# Fitting a helical minibinder to an HNH nuclease domain protein

The surface this binder covers is a mix of loops and short strands on a bacterial HNH nuclease domain-containing protein, with aromatic side chains lying among polar and charged ones. The binder has 94 residues and faces the target with its second and third helices. Every structure and outcome here is a prediction, with no affinity measurement behind it.

Target sequence: MAFSEETIQQVWEKATPVAGNDPAVWRQDQCKAWIGRRFYGNRNSEYGWEIDHIVPVSKGGTDNLSNLRPLQWDNNASRQNDRLVCKITASGTHNTEK

Starting binder: MSEEERRRRRREYRERLRAFFEEMREAYRDFKREVDRIRREDEKDKERRRRKLQRAADRFFFEITSRSAKFDVRFDLEAFYRAYERYIDELFDR

Each round makes a set of edits to the baseline, the best binder so far, and is judged against it.

## Helix 2 and the target's aromatic patch

With F62N, E78D and E85R, is the binder predicted to become less sticky? Yes, much less, and the baseline stands. Binder F62, on helix 2, packs against target W26, W34, Y47 and T93, while E78 and E85, on helix 3, form salt bridges with target R38. The variant has no reliable pose. Asparagine probably fills the aromatic patch poorly, and arginine at 85 may repel target R38.

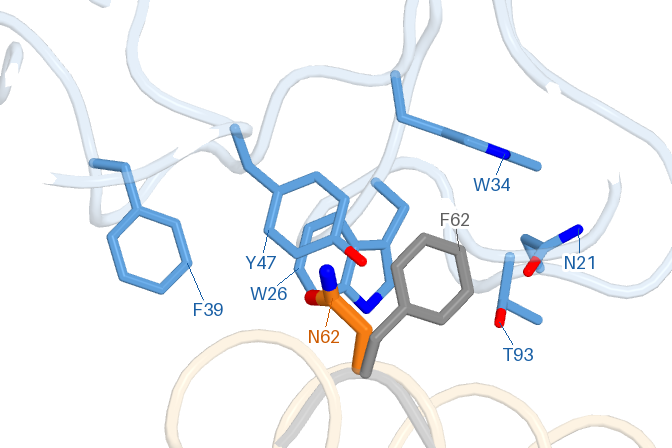
F62N laid onto the earlier pose near target W26, W34 and Y47, with the old side chain gray, the new one orange and target residues blue. The close-ups each come from a single predicted structure, whose polar contacts are dashed; the text follows the consensus of the predictions, so the two can differ.

Is a variant with A69G and R82V expected to keep, gain or lose binding? It is likely to lose binding, so neither edit stays. Binder A69 grazes target G20 and D22, and R82 grazes target R38; neither replacement makes a lasting contact. Glycine may also destabilize helix 2.

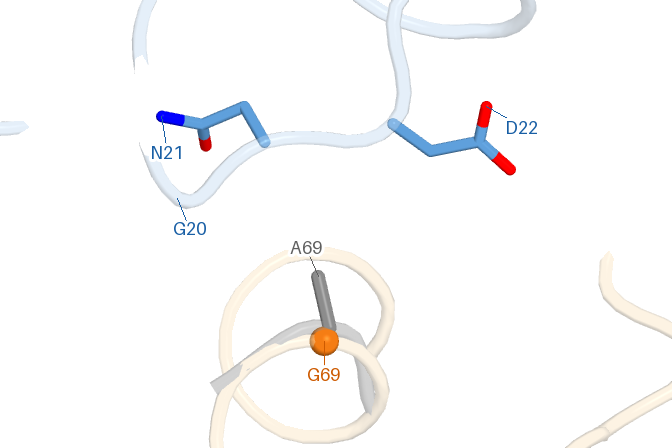
A69G beside target G20, N21 and D22.

Could F62V and E78H cost the binder some of its grip? Yes, the predicted grip loosens greatly, and both are dropped. No dependable pose emerges. Valine is hydrophobic but probably too small to span the target's tryptophans, and histidine lacks the negative charge that pairs binder E78 with target R38.

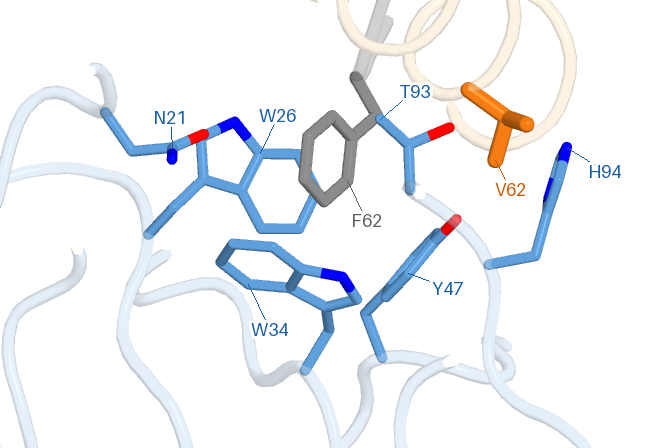
F62V among target W26, W34, Y47 and T93.

Do A19R, F61Y and E78D lower affinity? No, predicted affinity is about the same, and the baseline is unchanged. Binder Y61 keeps the phenylalanine's contacts with target V25, W26 and F39 and adds R38. D78 retains the salt bridge, and position 19, on helix 1, stays out of contact. This suggests that the first round's loss comes from its other edits rather than E78D.

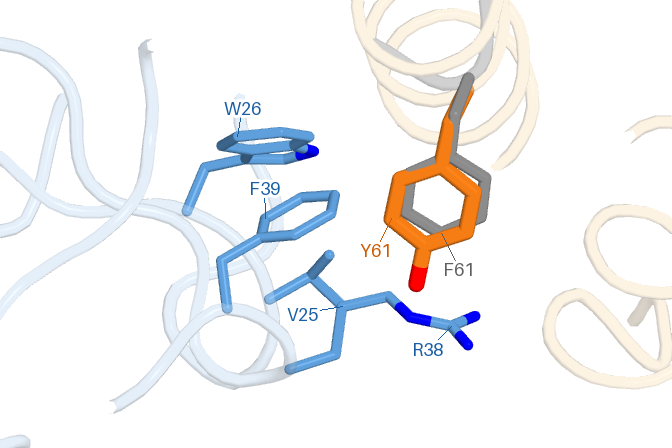
F61Y with target V25, W26, R38 and F39.

Do R59I, E63P and L77M cost us anything? Yes, a great deal of predicted binding, so we discard them. Binder R59 forms a salt bridge with target E46 and a hydrogen bond with H94; binder E63 bonds to target T93, and L77 brushes V25. The variant cannot be placed with confidence. Isoleucine cannot make arginine's polar contacts, and proline probably disrupts helix 2.

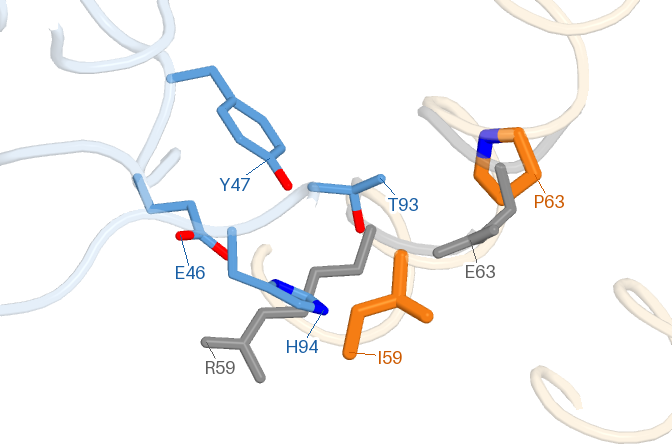
R59I and E63P near target E46, Y47, T93 and H94.

With D58Q, F61M and E78Q, does modelled stickiness fall? Yes, steeply, and the baseline remains. Binder D58 lies against target F39 and Y47 and hydrogen-bonds to S45. The variant gives up that carboxylate, the ring at 61 and the charge facing target R38, and its pose is uncertain. Any of these losses could be responsible.

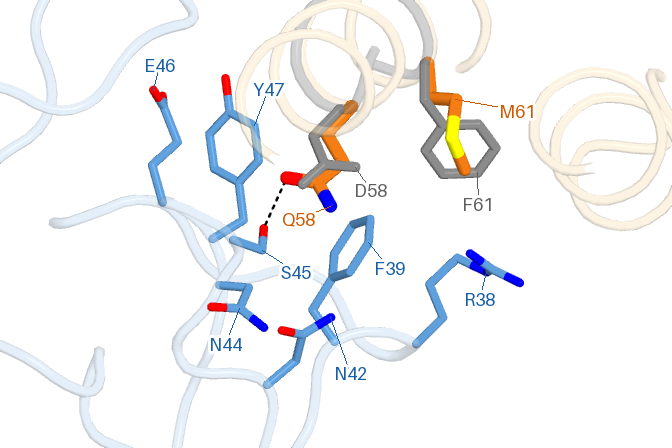
D58Q and F61M near target R38, F39, S45 and Y47.

## The rim around target G20 and R38

Should we expect R55Q with F61Y to keep, gain or lose binding? A gain is likely, and both edits enter the baseline. Binder Y61 again extends its packing to target R38. Q55 only skims target E46, as the arginine does, and binder R59 loses its bond to target H94. Since F61Y also appears in a neutral variant, we cannot credit the tyrosine alone.

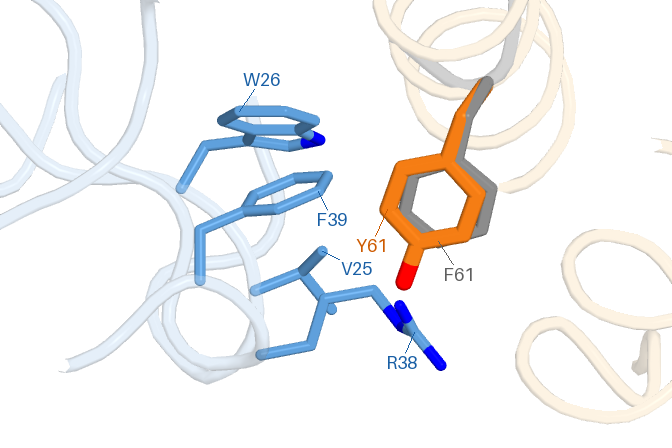
F61Y alongside target V25, W26, R38 and F39.

Could S66K, A69V and Y81S loosen the grip? No, the modelled grip tightens, and all three are carried forward. Binder V69 packs against target D22, which alanine only grazes. K66 lightly reaches target G20, N21 and T93, where serine reaches just N21. S81 gives up the tyrosine's packing on target R38 and F39, and the salt bridge to R38 is now made by binder E85 rather than E78. Longer side chains at 66 and 69 plausibly cover the target loop better.

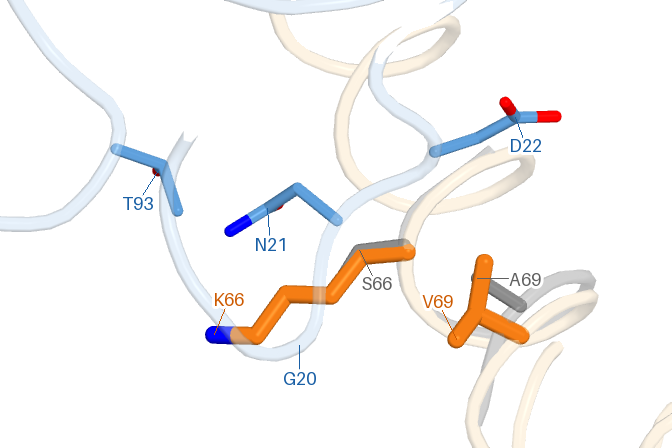
A69V and S66K facing target G20, N21, D22 and T93.

Does a variant with A19L, R67K and D93R lose affinity? No, it gains predicted affinity and becomes the baseline. These binder positions, in helix 1, helix 2 and the tail, make no lasting target contact before or after, so the contacts leave the gain unexplained.

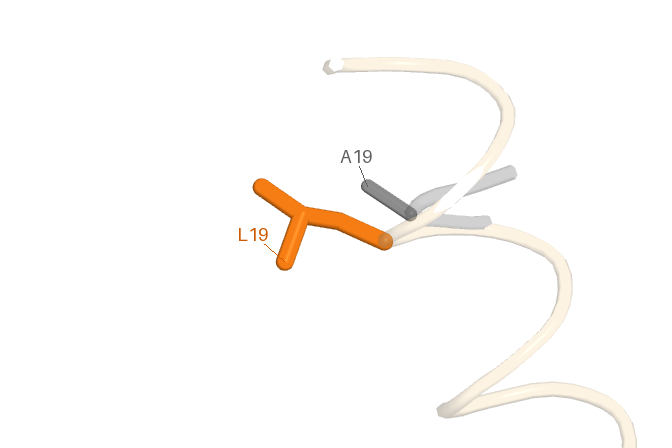
A19L, with no target residue close enough to draw.

Is there a cost to V69A, S81W and E85Q? Yes, predicted binding is lost, and the edits are set aside. Alanine gives up binder V69's packing on target G20, N21 and D22, and Q85 loses the salt bridge to target R38. Binder W81 trades a backbone hydrogen bond with target R38 for packing on R38 and F39, and binder E78 regains its salt bridge, but these apparently do not compensate.

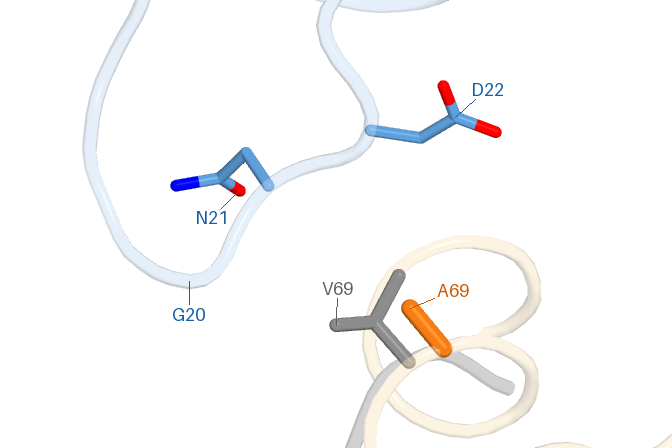
V69A next to target G20, N21 and D22.

## The polar contacts along helix 2

With T65I, K66N and Y84S, is the binder less sticky in the model? Yes, far less, and we keep the baseline. There, binder T65 hydrogen-bonds to target W26, K66 bonds to target N21 and rests on T93, and Y84 packs against target R38. No trustworthy pose survives the edits. Isoleucine has no hydroxyl to offer, and the other two replacements may be too short.

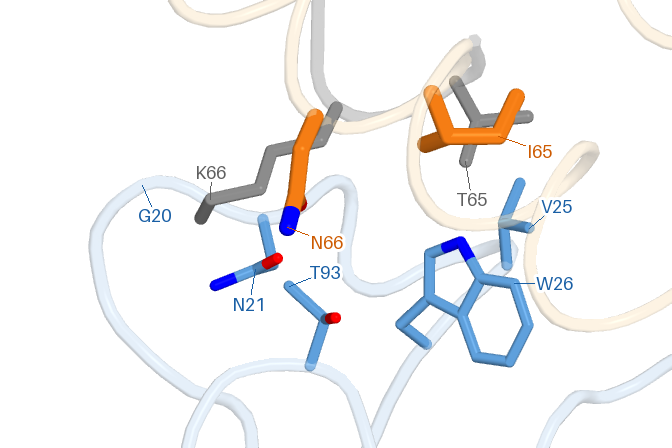
K66N and T65I near target N21, W26 and T93.

Is binding expected to be kept, gained or lost with F62A, K66E and E85R? A large loss is likely, so nothing carries over. The prediction settles on no clear pose. Alanine strips the ring from the aromatic patch, glutamate reverses the charge beside the target's N21 loop, and arginine puts a positive charge against target R38. Each is a plausible cause.

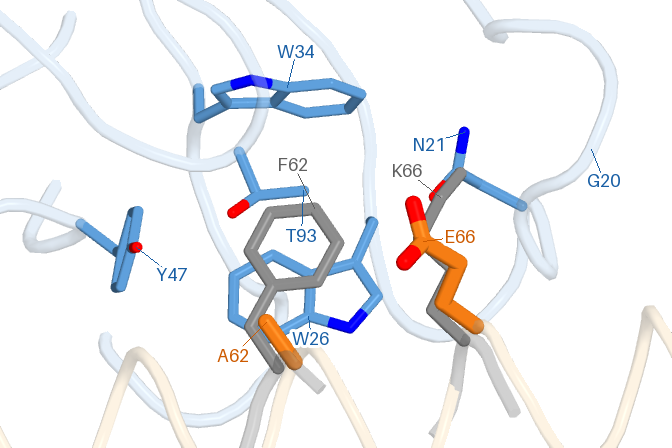
F62A and K66E laid onto the earlier pose near target N21, W26, W34 and Y47.

Could R59E, K66E and S81Q weaken the hold? Yes, the computed hold weakens sharply, and the baseline stays. The variant's placement is again unreliable. Binder E59 would face target E46 with a like charge, probably turning attraction into repulsion. The hydrogen bonds from binder K66 to target N21 and from S81 to target R38 are also at risk.

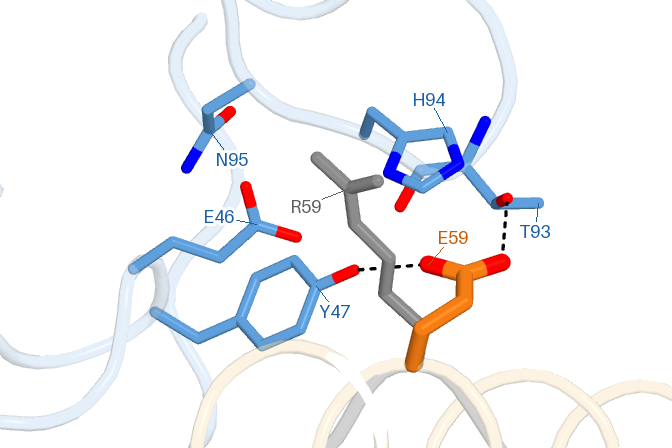
R59E near target E46, Y47 and H94.

Do Y61W and L77F reduce affinity? Yes, predicted affinity falls, and neither is kept. Binder W61 still packs against target W26, R38 and F39 but leaves V25, while F77 brushes target D22 instead of V25. Binder S81 gains a hydrogen bond to target R38, and R59 loses one to H94. The larger rings may shift the fit unfavorably.

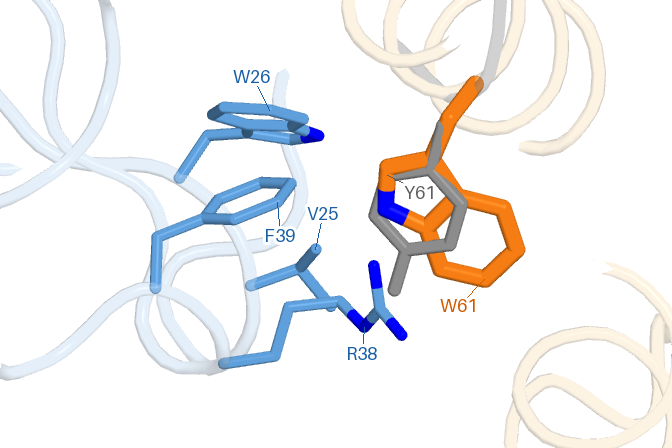
Y61W with target V25, W26, R38 and F39.

Do Q55E, R59W and L77F cost any binding? Yes, the predicted loss is large, and the baseline holds. Binder W59 packs against target H94 and bonds to T93, but the salt bridge to target E46 and the packing on Y47 disappear. Binder E55 skims E46, and F77 makes no lasting contact. Removing a positive charge near target E46 while adding a negative one is a likely reason.

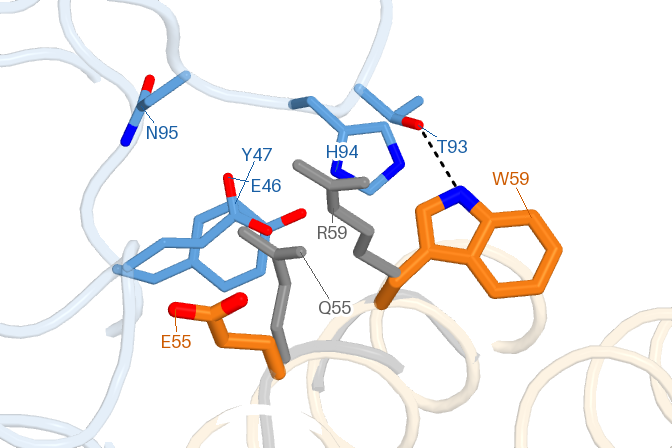
R59W and Q55E near target E46, T93 and H94.

## Helix 1 and the binding face of helix 2

With L17R, M24T and F31Q, does the binder become less sticky? No, it is predicted to be stickier, and all three join the baseline. These helix 1 positions turn from hydrophobic to polar, with no lasting target contact either way. Elsewhere, binder K66 gains a hydrogen bond to the backbone of target G20, and Y61 leaves target V25. Any benefit seems indirect, and the contacts do not reveal its source.

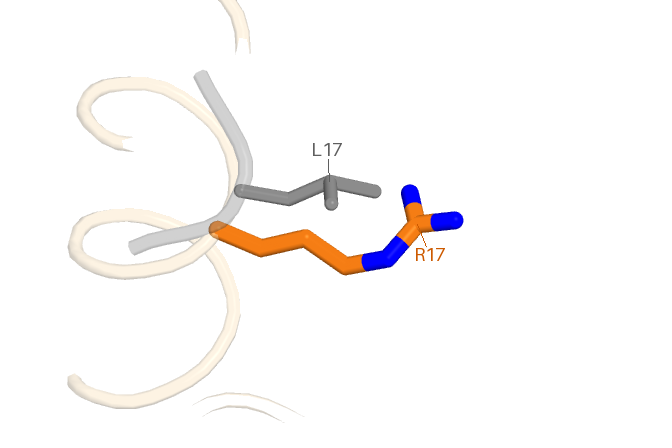
L17R, with no target residue within drawing range.

Are Q54E, Y61F and K66M likely to keep, gain or lose binding? They are likely to lose it, and are not adopted. Binder E54 packs against target N44, which glutamine only brushes, and F61 adds target V25. M66 still rests on target T93 but cannot make lysine's hydrogen bonds to G20 and N21, which suggests that length alone is not enough here.

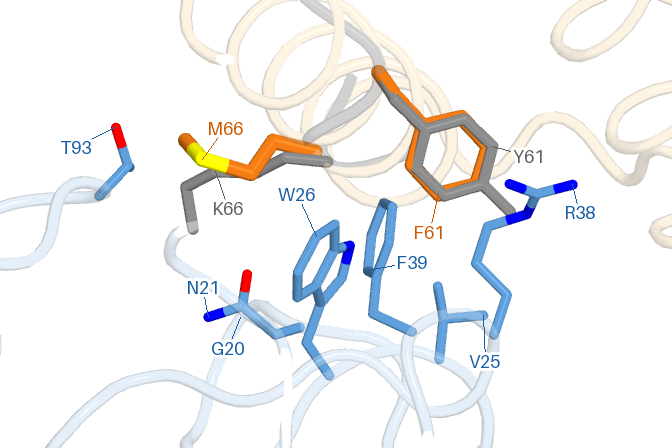
Y61F and K66M with target G20, N21, W26, F39 and T93.

Could R17K, K66S and Y84T cost some grip? Yes, the modelled grip is much looser, so the baseline stands. Binder S66 merely grazes target N21, losing lysine's hydrogen bonds and its packing on T93. Binder T84 loses light contacts with target R38 and F39, and position 17 remains out of contact. Serine probably lacks the reach, though binder V69, L77 and E85 also lose packing.

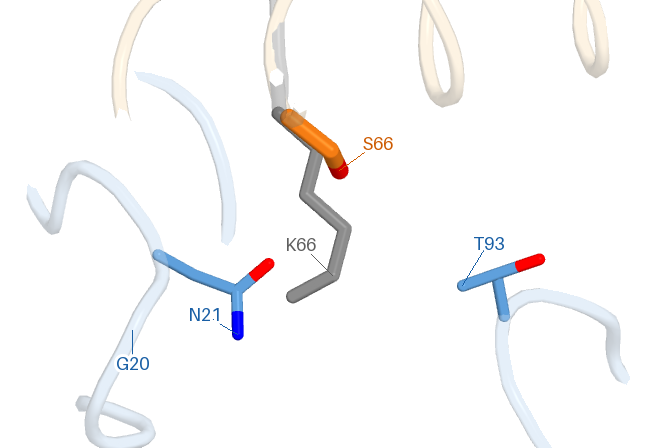
K66S near target G20, N21 and T93.

Does affinity drop with F62H, E63D and V69M? Yes, predicted affinity drops, and the edits are left behind. Binder H62 packs against target W26, W34 and T93 and hydrogen-bonds to N21 and the T93 backbone, but loses Y47. Binder M69 adds target N21, position 63 stays out of contact, and K66 loses its bonds to target G20 and N21. A pose persists, unlike in the other variants at 62, hinting that a flat ring matters there.

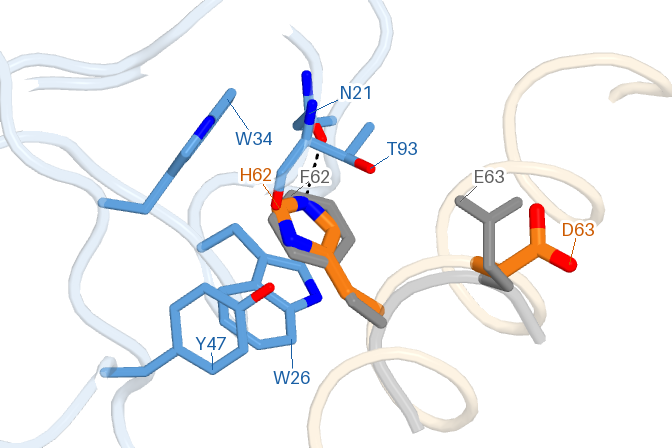
F62H and E63D near target N21, W26, W34, Y47 and T93.

## The whole interface

The best design is the baseline completed by L17R, M24T and F31Q. It also carries A19L, R55Q, F61Y, S66K, R67K, A69V, Y81S and D93R. Its interface is confidently modelled, and its predicted binding is far better than the starting binder's.

Final binder: MSEEERRRRRREYRERRRLFFEETREAYRDQKREVDRIRREDEKDKERRRRKLQQAADRFYFEITKKSVKFDVRFDLEAFSRAYERYIDELFRR

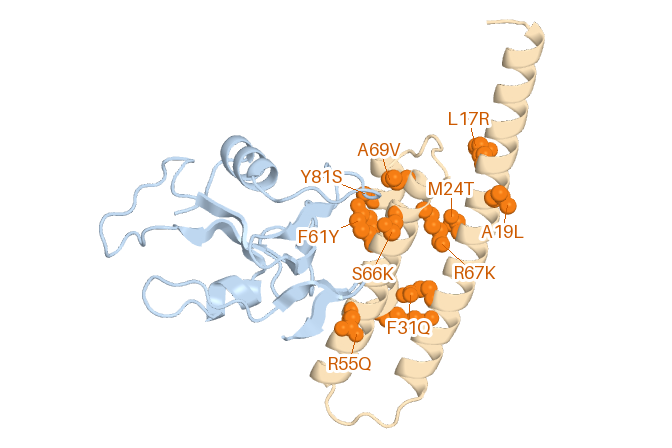
The final complex, with the target pale blue, the binder pale orange and side chains that differ from the start as orange spheres.

Because the edits come in groups, the preferences at single positions are inferences. The predictions favor an aromatic center on binder helix 2: phenylalanine at 62 against target W26, W34 and Y47, and tyrosine at 61 against target W26, R38 and F39.

Around that center they favor matched polar groups. Binder R59 pairs with target E46 and H94, D58 bonds to target S45, and T65 to target W26. The target's G20–D22 loop suits a long hydrogen-bond donor, lysine, at binder position 66 and a compact valine at 69. Target R38 suits an acidic partner on helix 3, here E85, with S81 adding a hydrogen bond.

The predictions argue against small or non-aromatic residues at binder position 62, replacing the arginine at 59, short, acidic or nonpolar side chains at 66, proline or glycine within helix 2, and like charges facing target E46 or R38.